Designing a minibinder against an Asp23/Gls24 family protein

The surface we want to cover has two parts: an exposed strand edge and, beside it, a pair of helices where hydrophobic side chains lie among glutamates. It belongs to an Asp23/Gls24 family envelope stress response protein from Bacillaceae. All structures here, and every rise or fall in binding, are computed and have not been checked by measurement.

Here is the target: MKVIVKILEDGHLYMSEQIVLDLCEHVLEEMKPKLQLLPLLKDQVKTWIRKDFKNGIEISIHDNQLHILAKVSILNGECLPTLIQTFQSLVISELEEMTGFKVGSIDVKVEAVHFQS

And here is our starting minibinder, 63 residues long: MKLKWYKELYKGAEAETFPAKDEDGNEVEVVQIIIKSRRGREYALILIVKPDKIEIVSIQPLQ

The predicted pose of the binder on its target:
């Protein structure tokens, strides 16, 4: 599991990428059922082998900024641009406020549509 | 002293601290911080504070 480090004036701030995953999941829980995380087929196999692996979210760091890719399923009939903008705004706001790390990008790939049963 | 810079990161937040030791026996400080985001959601953050390092080890929403 990757460790994220930010250099501060008085020392170092660090956290595992699991913290970023947890925050994204907290936001997605609030947006259910309109938007939900979607595992890739390849990530599904990794999830079965490694129970701590989070499917559908990829994190990288460039220039001390977080870059997040989320693969999601959208509820049929919802307005896609609005939901995506809401997710991006919430994750950026919450992640920067709670951790102090800057978010450089959040890319959202909508790879499926689901229906309310 | 090393101790106060995490308070600069989380000014105005409610904090509770507990002394502890890390796996090497070094003294560390465990800090629980309650933060309310701009949208009003409350979170509990758990930090481990060392002389030159702060680690965020947990972030959980409060009901």
């Amino acid at each position: 599991m990757k460790v994220i480090v930010k250099i501060l004036e008085d020392g170092h701030l660090y956290m595992s990428e699991q913290i970023v995953l947890d925050l994204c999941e907290h936001v997605l829980e609030e947006m259910k059922p309109k938007l939900q995380l979607l595992p890739l087929l390849k990530d599904q196999v990794k999830t079965w082998i490694r129970k701590d692996f989070k499917n559908g979210i990829e994190i990288s760091i460039h220039d001390n900024q977080l870059h997040i890719l989320a693969k999601v399923s959208i509820l049929n009939g919802e307005c896609l641009p609005t939901l995506i903008q809401t997710f991006q705004s919430l994750v950026i706001s919450e992640l920067e406020e709670m951790t102090g790390f800057k978010v450089g990008s959040i890319d959202v790939k909508v790879e499926a549509v689901h229906f309310q049963s | 002293m090393k101790l106060k810079w995490y308070k600069e990161l989380y000014k105005g937040a409610e904090a509770e601290t507990f002394p502890a030791k890390d796996e090497d026996g070094n003294e560390v400080e465990v800090v629980q911080i309650i933060i309310k985001s701009r949208r009003g959601r409350e979170y509990a953050l758990i930090l481990i504070v060392k002389p030159d390092k702060i680690e965020i080890v947990s972030i959980q929403p409060l009901q």

The binder's fourth strand pairs with the target's backbone at His12 and Tyr14, while its sheet lies across the helices around target Met98. Nearby polar side chains meet target Glu30 and Glu94. A script chooses the replacements, and each variant is made from, and compared with, the running best.

We begin with K50Y, in the binder's third strand, where the lysine has no lasting contact with the target. Computed binding is essentially unchanged, so we keep the starting design. The tyrosine finds no steady partner either, which probably explains the indifference.

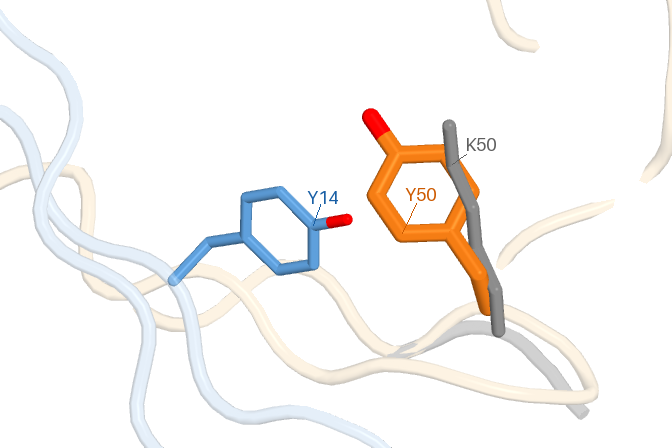
K50Y is shown near target Tyr14, with the old side chain gray, the new one orange and the target's residue blue. Throughout, dashed lines are the polar contacts of just the one model drawn; the text counts only contacts that most of the models share.

On the same strand, R41D replaces an arginine that lies against target Glu30 and forms a salt bridge with it. Predicted binding is weaker, and the variant is dropped. It cannot be placed reliably on the target, but a likely cause is that a negative charge now stands where a positive one complemented the glutamate.

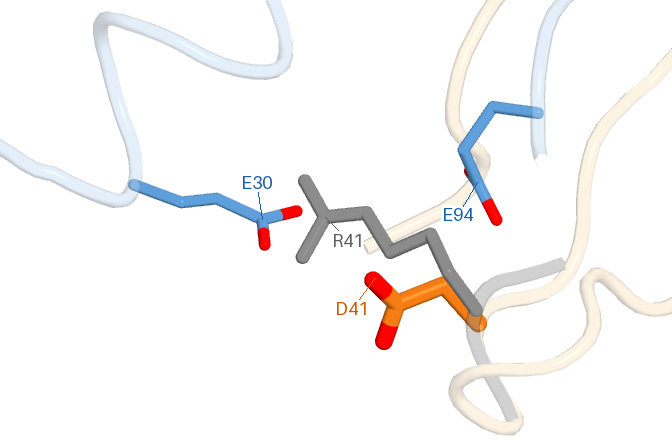
R41D is laid onto the earlier design's pose, beside target Glu30 and Glu94.

Now take I35V, Y43V, L45F and E55R together. Binder Ile35, Tyr43 and Leu45 all touch target Met98; Tyr43 also meets target His26 and hydrogen-bonds to Glu94, while binder Glu55 rests on target Tyr14. Computed binding goes down sharply, and we discard the set. No dependable complex emerges. Reshaping the surface around Met98 may be responsible, though we cannot single out one replacement.

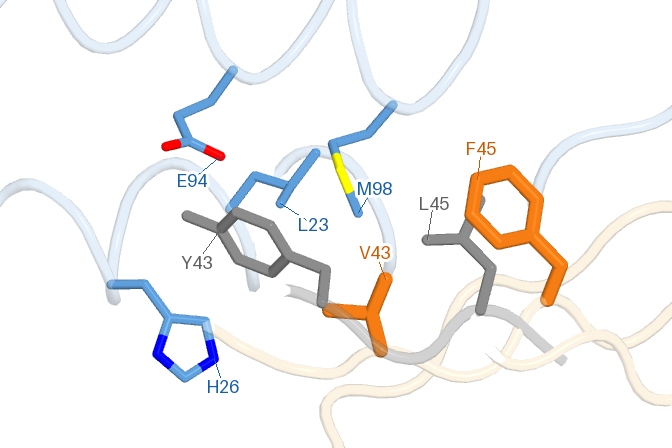
Y43V and L45F appear with target Leu23, His26, Glu94 and Met98.

Near the binder's amino terminus, K2L replaces a lysine with no steady target partner. Predicted binding is stronger, and this becomes the running best. The leucine only grazes target Asp10, and binder Ile59 loses touch with target Met98, so the contacts do not explain the gain.

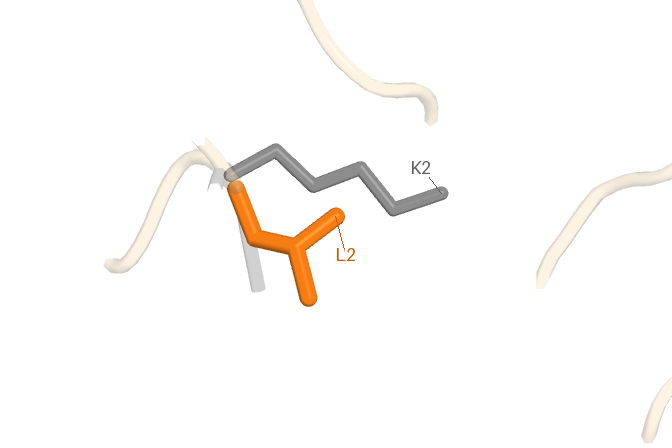
K2L is shown with no target residue near enough to draw.

The next variant combines S37R, R41H, Y43T and E55Q. Binder Ser37 and Tyr43 hydrogen-bond to target Glu94, with the tyrosine also lying across both helices; Arg41 pairs with target Glu30, and Glu55 touches target Tyr14. The combination is predicted to diminish binding and is set aside. Its placement is uncertain, so we can only suspect that the target's glutamates miss their partners.

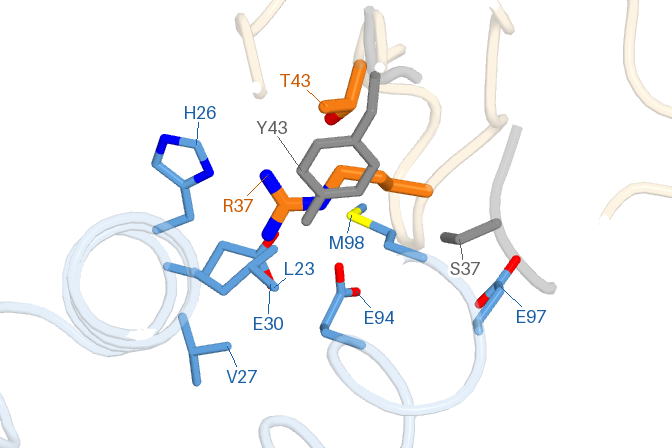
S37R and Y43T are shown among target residues including His26, Glu30, Glu94 and Met98.

In the binder's first helix, L9Q changes a leucine that just brushes target Glu97, Thr99 and Gly100. Computed binding goes up, and we carry the glutamine forward. It hydrogen-bonds to the backbone of target Glu97. Carbonyls near the end of a helix often lack partners, so an amide that can donate a hydrogen bond probably suits this spot better than a hydrocarbon.

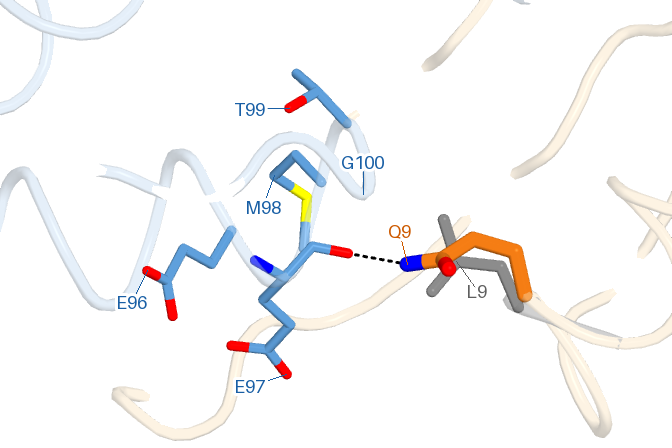
L9Q is shown beside the target stretch from Glu96 to Gly100.

Next door, Y10I replaces a loop tyrosine that leans on target Met98 and hydrogen-bonds to its backbone. Predicted binding is weaker, so the tyrosine stays. Isoleucine makes only glancing contact with target Glu97. Binder Gln9 also loses its hydrogen bond, and Arg39 and Leu45 no longer rest against target Glu94 and Met98, respectively. The tyrosine's reach and hydroxyl seem to steady this whole neighborhood.

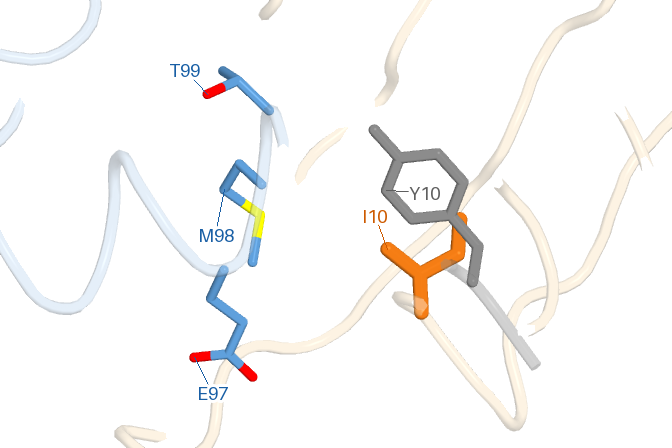
Y10I appears with target Glu97, Met98 and Thr99.

On the pairing strand, E55I replaces a glutamate lying against target Tyr14. This is predicted to boost binding, and it joins the running best. Isoleucine touches the same ring, while binder Trp5 reaches target Gly100 and Ile59 regains target Met98. A beta-branched, hydrophobic residue plausibly both supports the strand and makes a better neighbor for an aromatic ring.

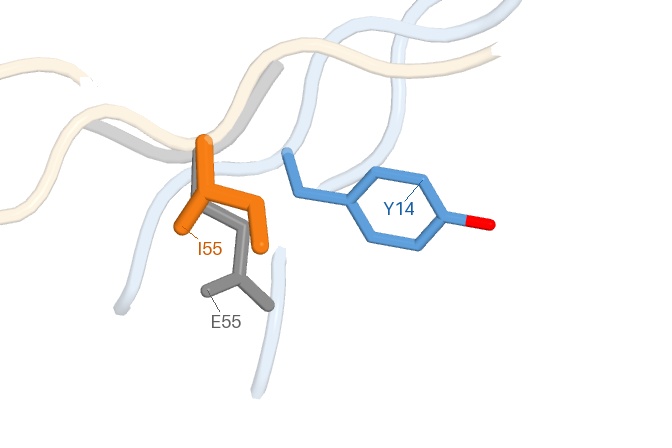
E55I is shown next to target Tyr14.

What about Y43F? In the running best, this tyrosine contacts target Leu23, Glu94 and Met98 and hydrogen-bonds to Glu94. Computed binding goes down, and we keep the tyrosine. Phenylalanine sits against target His26 and Met98 but cannot make that bond, and binder Ser37 loses its own bond to Glu94. Despite some new contacts elsewhere, the hydroxyl appears to matter, probably by organizing the polar groups around that glutamate.

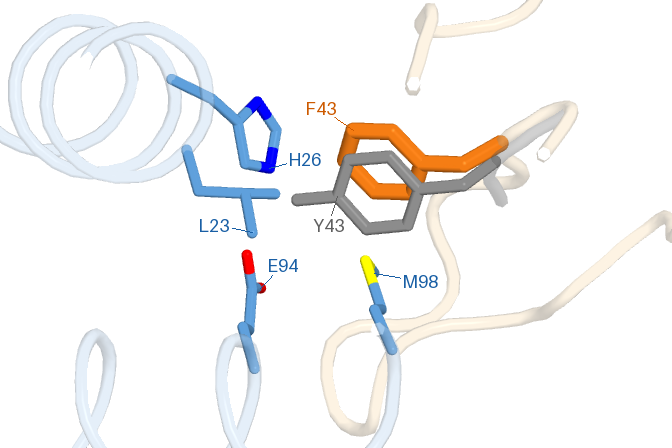
Y43F appears with target Leu23, His26, Glu94 and Met98.

R39H changes a binder loop arginine that, at this stage, rests on target Leu90. Predicted binding stays about level, and the running best stands. Histidine keeps that contact and hydrogen-bonds to target Ser93 and Glu94, while binder Trp5 leaves target Gly100. New hydrogen bonds need not bring a net gain, perhaps because they replace bonds to water.

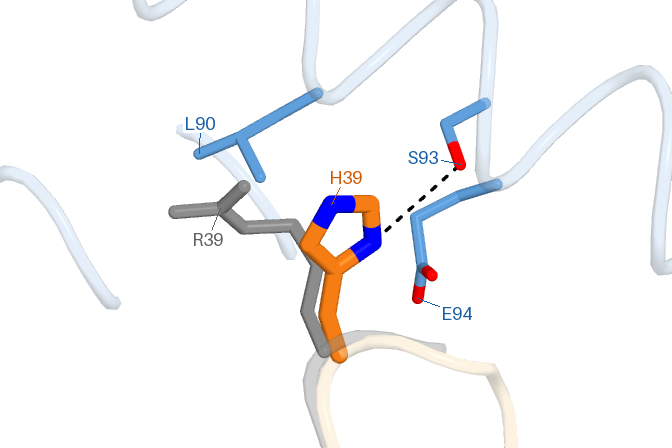
R39H is shown with target Leu90, Ser93 and Glu94.

Now consider R41Y, K53P, I54K and V57I. Binder Arg41 bridges to target Glu30, Lys53 touches target Tyr14, and Val57 skims target Ile19. Binder Ile54 pairs its backbone with target His12 and Tyr14 and nestles against Leu13. Predicted binding is much weaker, and the set is rejected. There is no trustworthy arrangement to inspect. Proline could distort the pairing strand, lysine puts charge at a hydrophobic contact, and tyrosine cannot form the salt bridge; any of these might contribute.

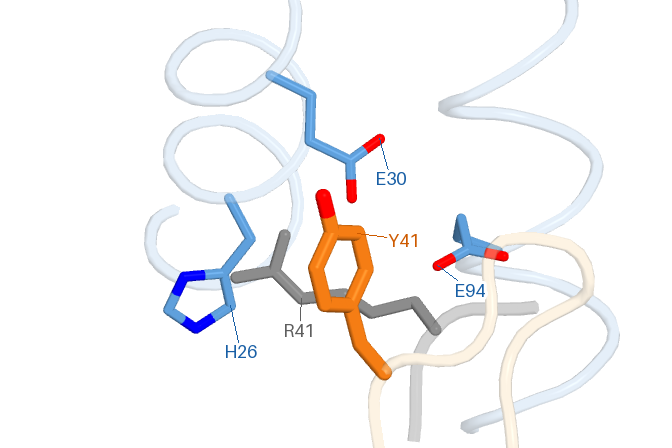
R41Y is laid onto the earlier design's pose, near target His26, Glu30 and Glu94.

Another variant brings W5K, I35W, I54N and I55F. Binder Trp5 covers target Leu8, Leu13 and Gly100, Ile35 meets target Met98, and Ile54 and Ile55 lie along the target strand at Leu13 and Tyr14. Computed binding goes down steeply, so none is kept. The binder's position is unresolved. Polar residues facing Leu13 and extra bulk facing Met98 are both plausible causes.

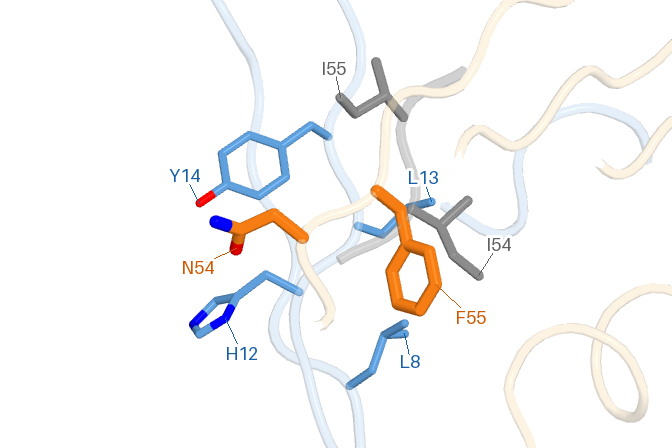
I54N and I55F are laid onto the earlier design's pose, with target Leu8, His12, Leu13 and Tyr14.

At the binder's carboxyl terminus, Q63N shortens a glutamine with no persistent target contact. Computed binding hardly moves, and we retain the glutamine. Asparagine just reaches target His26, and binder Arg39 slips off target Leu90, apparently with little consequence.

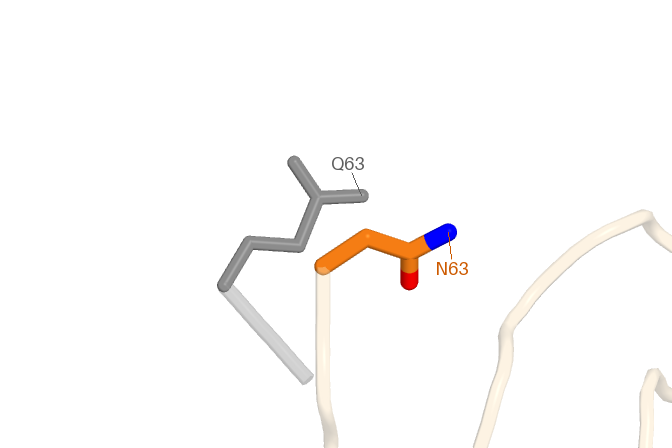
Q63N is shown with no target residue in drawing range.

Back in the first helix, L3Y replaces a leucine that touches target Asp10. The replacement is predicted to diminish binding and is left behind. Tyrosine finds no stable contact and binder Trp5 loses target Gly100, although binder Met1 and Leu2 now engage Asp10. These mixed shifts offer no clear explanation.

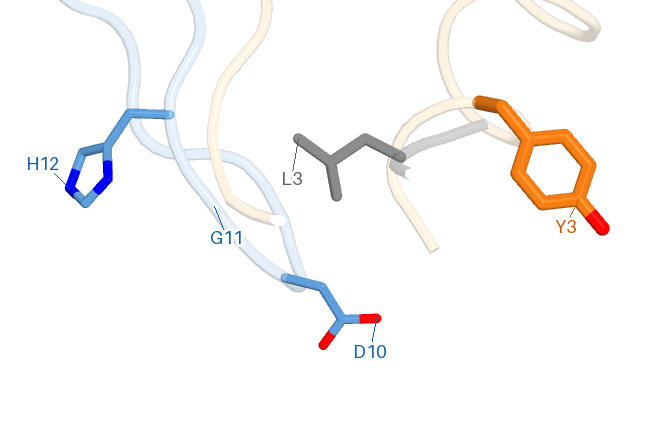
L3Y appears with target Asp10, Gly11 and His12.

Next come R38N, L45H, I59Y and P61V. Binder Arg38, in a loop, lies against target Glu97 and hydrogen-bonds to it through its own backbone. In the binder's sheet, Leu45 meets target Met98, Ile59 sits among target Ile19, Leu23 and Met98, and Pro61 touches target His26. Computed binding goes down a long way, and the running best is unchanged. We have no reliable complex, and cannot apportion the blame, but a polar histidine and a bulky tyrosine may fit the hydrophobic patch poorly.

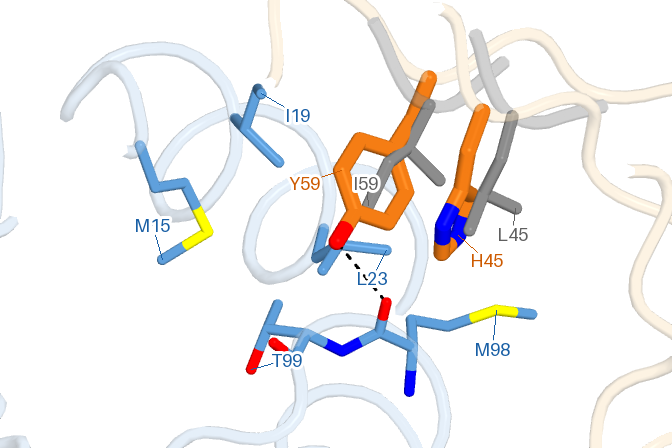
I59Y and L45H are shown with target Met15, Ile19, Leu23, Met98 and Thr99.

With R41E we return to the arginine that forms the salt bridge to target Glu30. Predicted binding is far weaker, and the arginine remains. The new glutamate hydrogen-bonds to target His26 but sits close to the like charge of Glu30. Binder Ser37 and Arg38 lose their bonds to target Glu94 and Glu97, though others form nearby. Taken with R41D, this points to charge repulsion on top of a lost salt bridge.

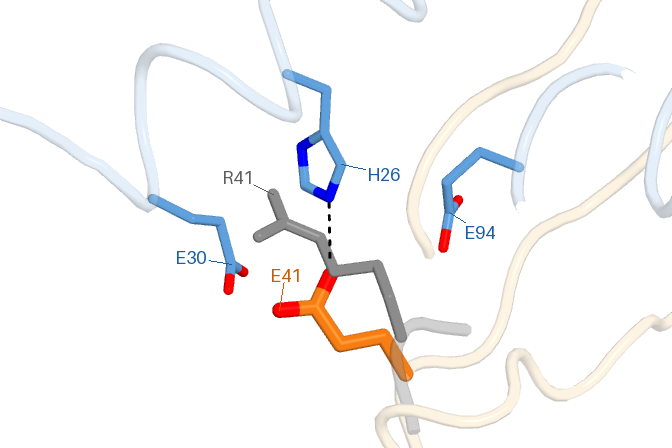
R41E appears with target His26, Glu30 and Glu94.

L3E revisits the helix leucine that rests on target Asp10. Predicted binding is about the same, so we keep the leucine. Glutamate has no regular partner, while binder Leu2 settles against Asp10 and binder Gln9 adds a hydrogen bond to the backbone of target Glu96. Since tyrosine and glutamate both give up the Asp10 contact, that loss alone is unlikely to explain the L3Y result.

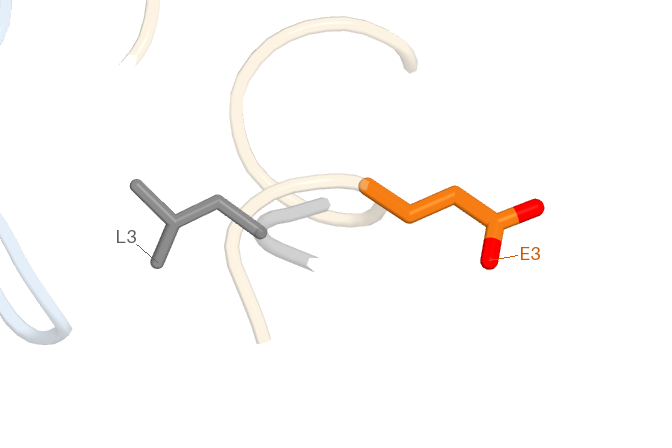
L3E is shown with the old binder laid onto the new pose and no target residue close enough to draw.

Now we combine Y6P, A20G, V28L and R39H. Binder Tyr6 in the first helix, Ala20 in the first strand and Val28 in the second have no lasting target contacts, while Arg39 rests on target Leu90. Computed binding goes up, and all four replacements are kept. The first three still find no steady partner. Histidine lies against target Leu90 and Glu94 and hydrogen-bonds to Ser93. Binder Gln9 and Arg38 gain hydrogen bonds to the target's Glu96 backbone and Ser93, respectively; binder Trp5 moves from target Gly100 to Thr99, and Leu45 leaves target Met98. Because R39H alone made little difference, the gain probably involves at least one of the other replacements, perhaps through a shift in how the binder sits.

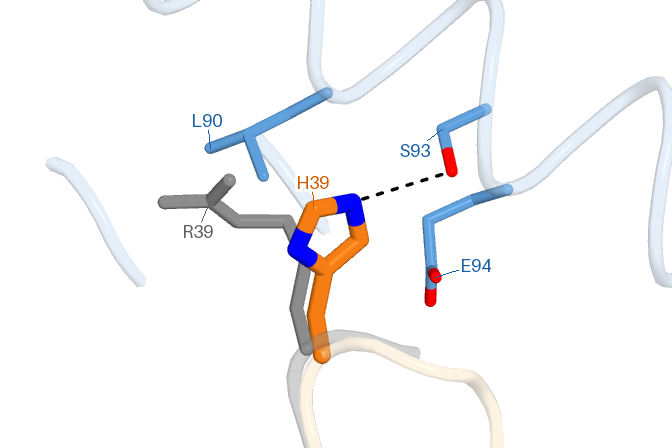
R39H, from the combined variant, is shown with target Leu90, Ser93 and Glu94.

That variant is our overall best, with predicted binding far stronger than at the start and a confidently modelled interface. It carries K2L, Y6P, L9Q, A20G, V28L, R39H and E55I.

Here is its sequence: MLLKWPKEQYKGAEAETFPGKDEDGNELEVVQIIIKSRHGREYALILIVKPDKIIIVSIQPLQ

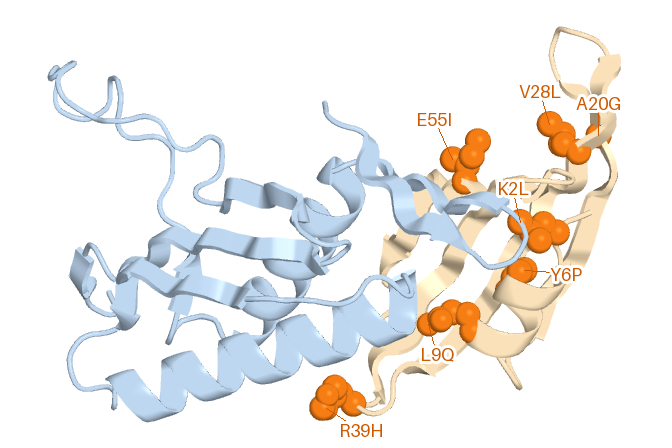
The whole final complex is shown with the target pale blue, the binder pale orange and the side chains that differ from the start as orange spheres.

So what does this target want from a binder? Along the strand edge, the predictions favor backbone pairing through binder Asp52, Ile54 and Ile56, with isoleucine at 55 against target Tyr14 and a large hydrophobic residue, Trp5, over target Leu8 and Leu13. Across the helices, they favor aliphatic side chains like binder Ile35 and Ile59 around target Met98, and tyrosines at 10 and 43 that supply both a ring and a hydrogen bond. At the acidic rim, they favor arginine at 41 for target Glu30, a hydroxyl at 37 for target Glu94, and glutamine at 9 for the backbone at the helix end; position 39 accepts arginine or histidine.

The clearest things to avoid in these predictions are a negative charge at binder position 41, the loss of either interface tyrosine, and a tyrosine at 3. Less certainly, because those replacements came in groups, they also argue against proline in the pairing strand and against polar or oversized side chains facing target Leu13 and Met98.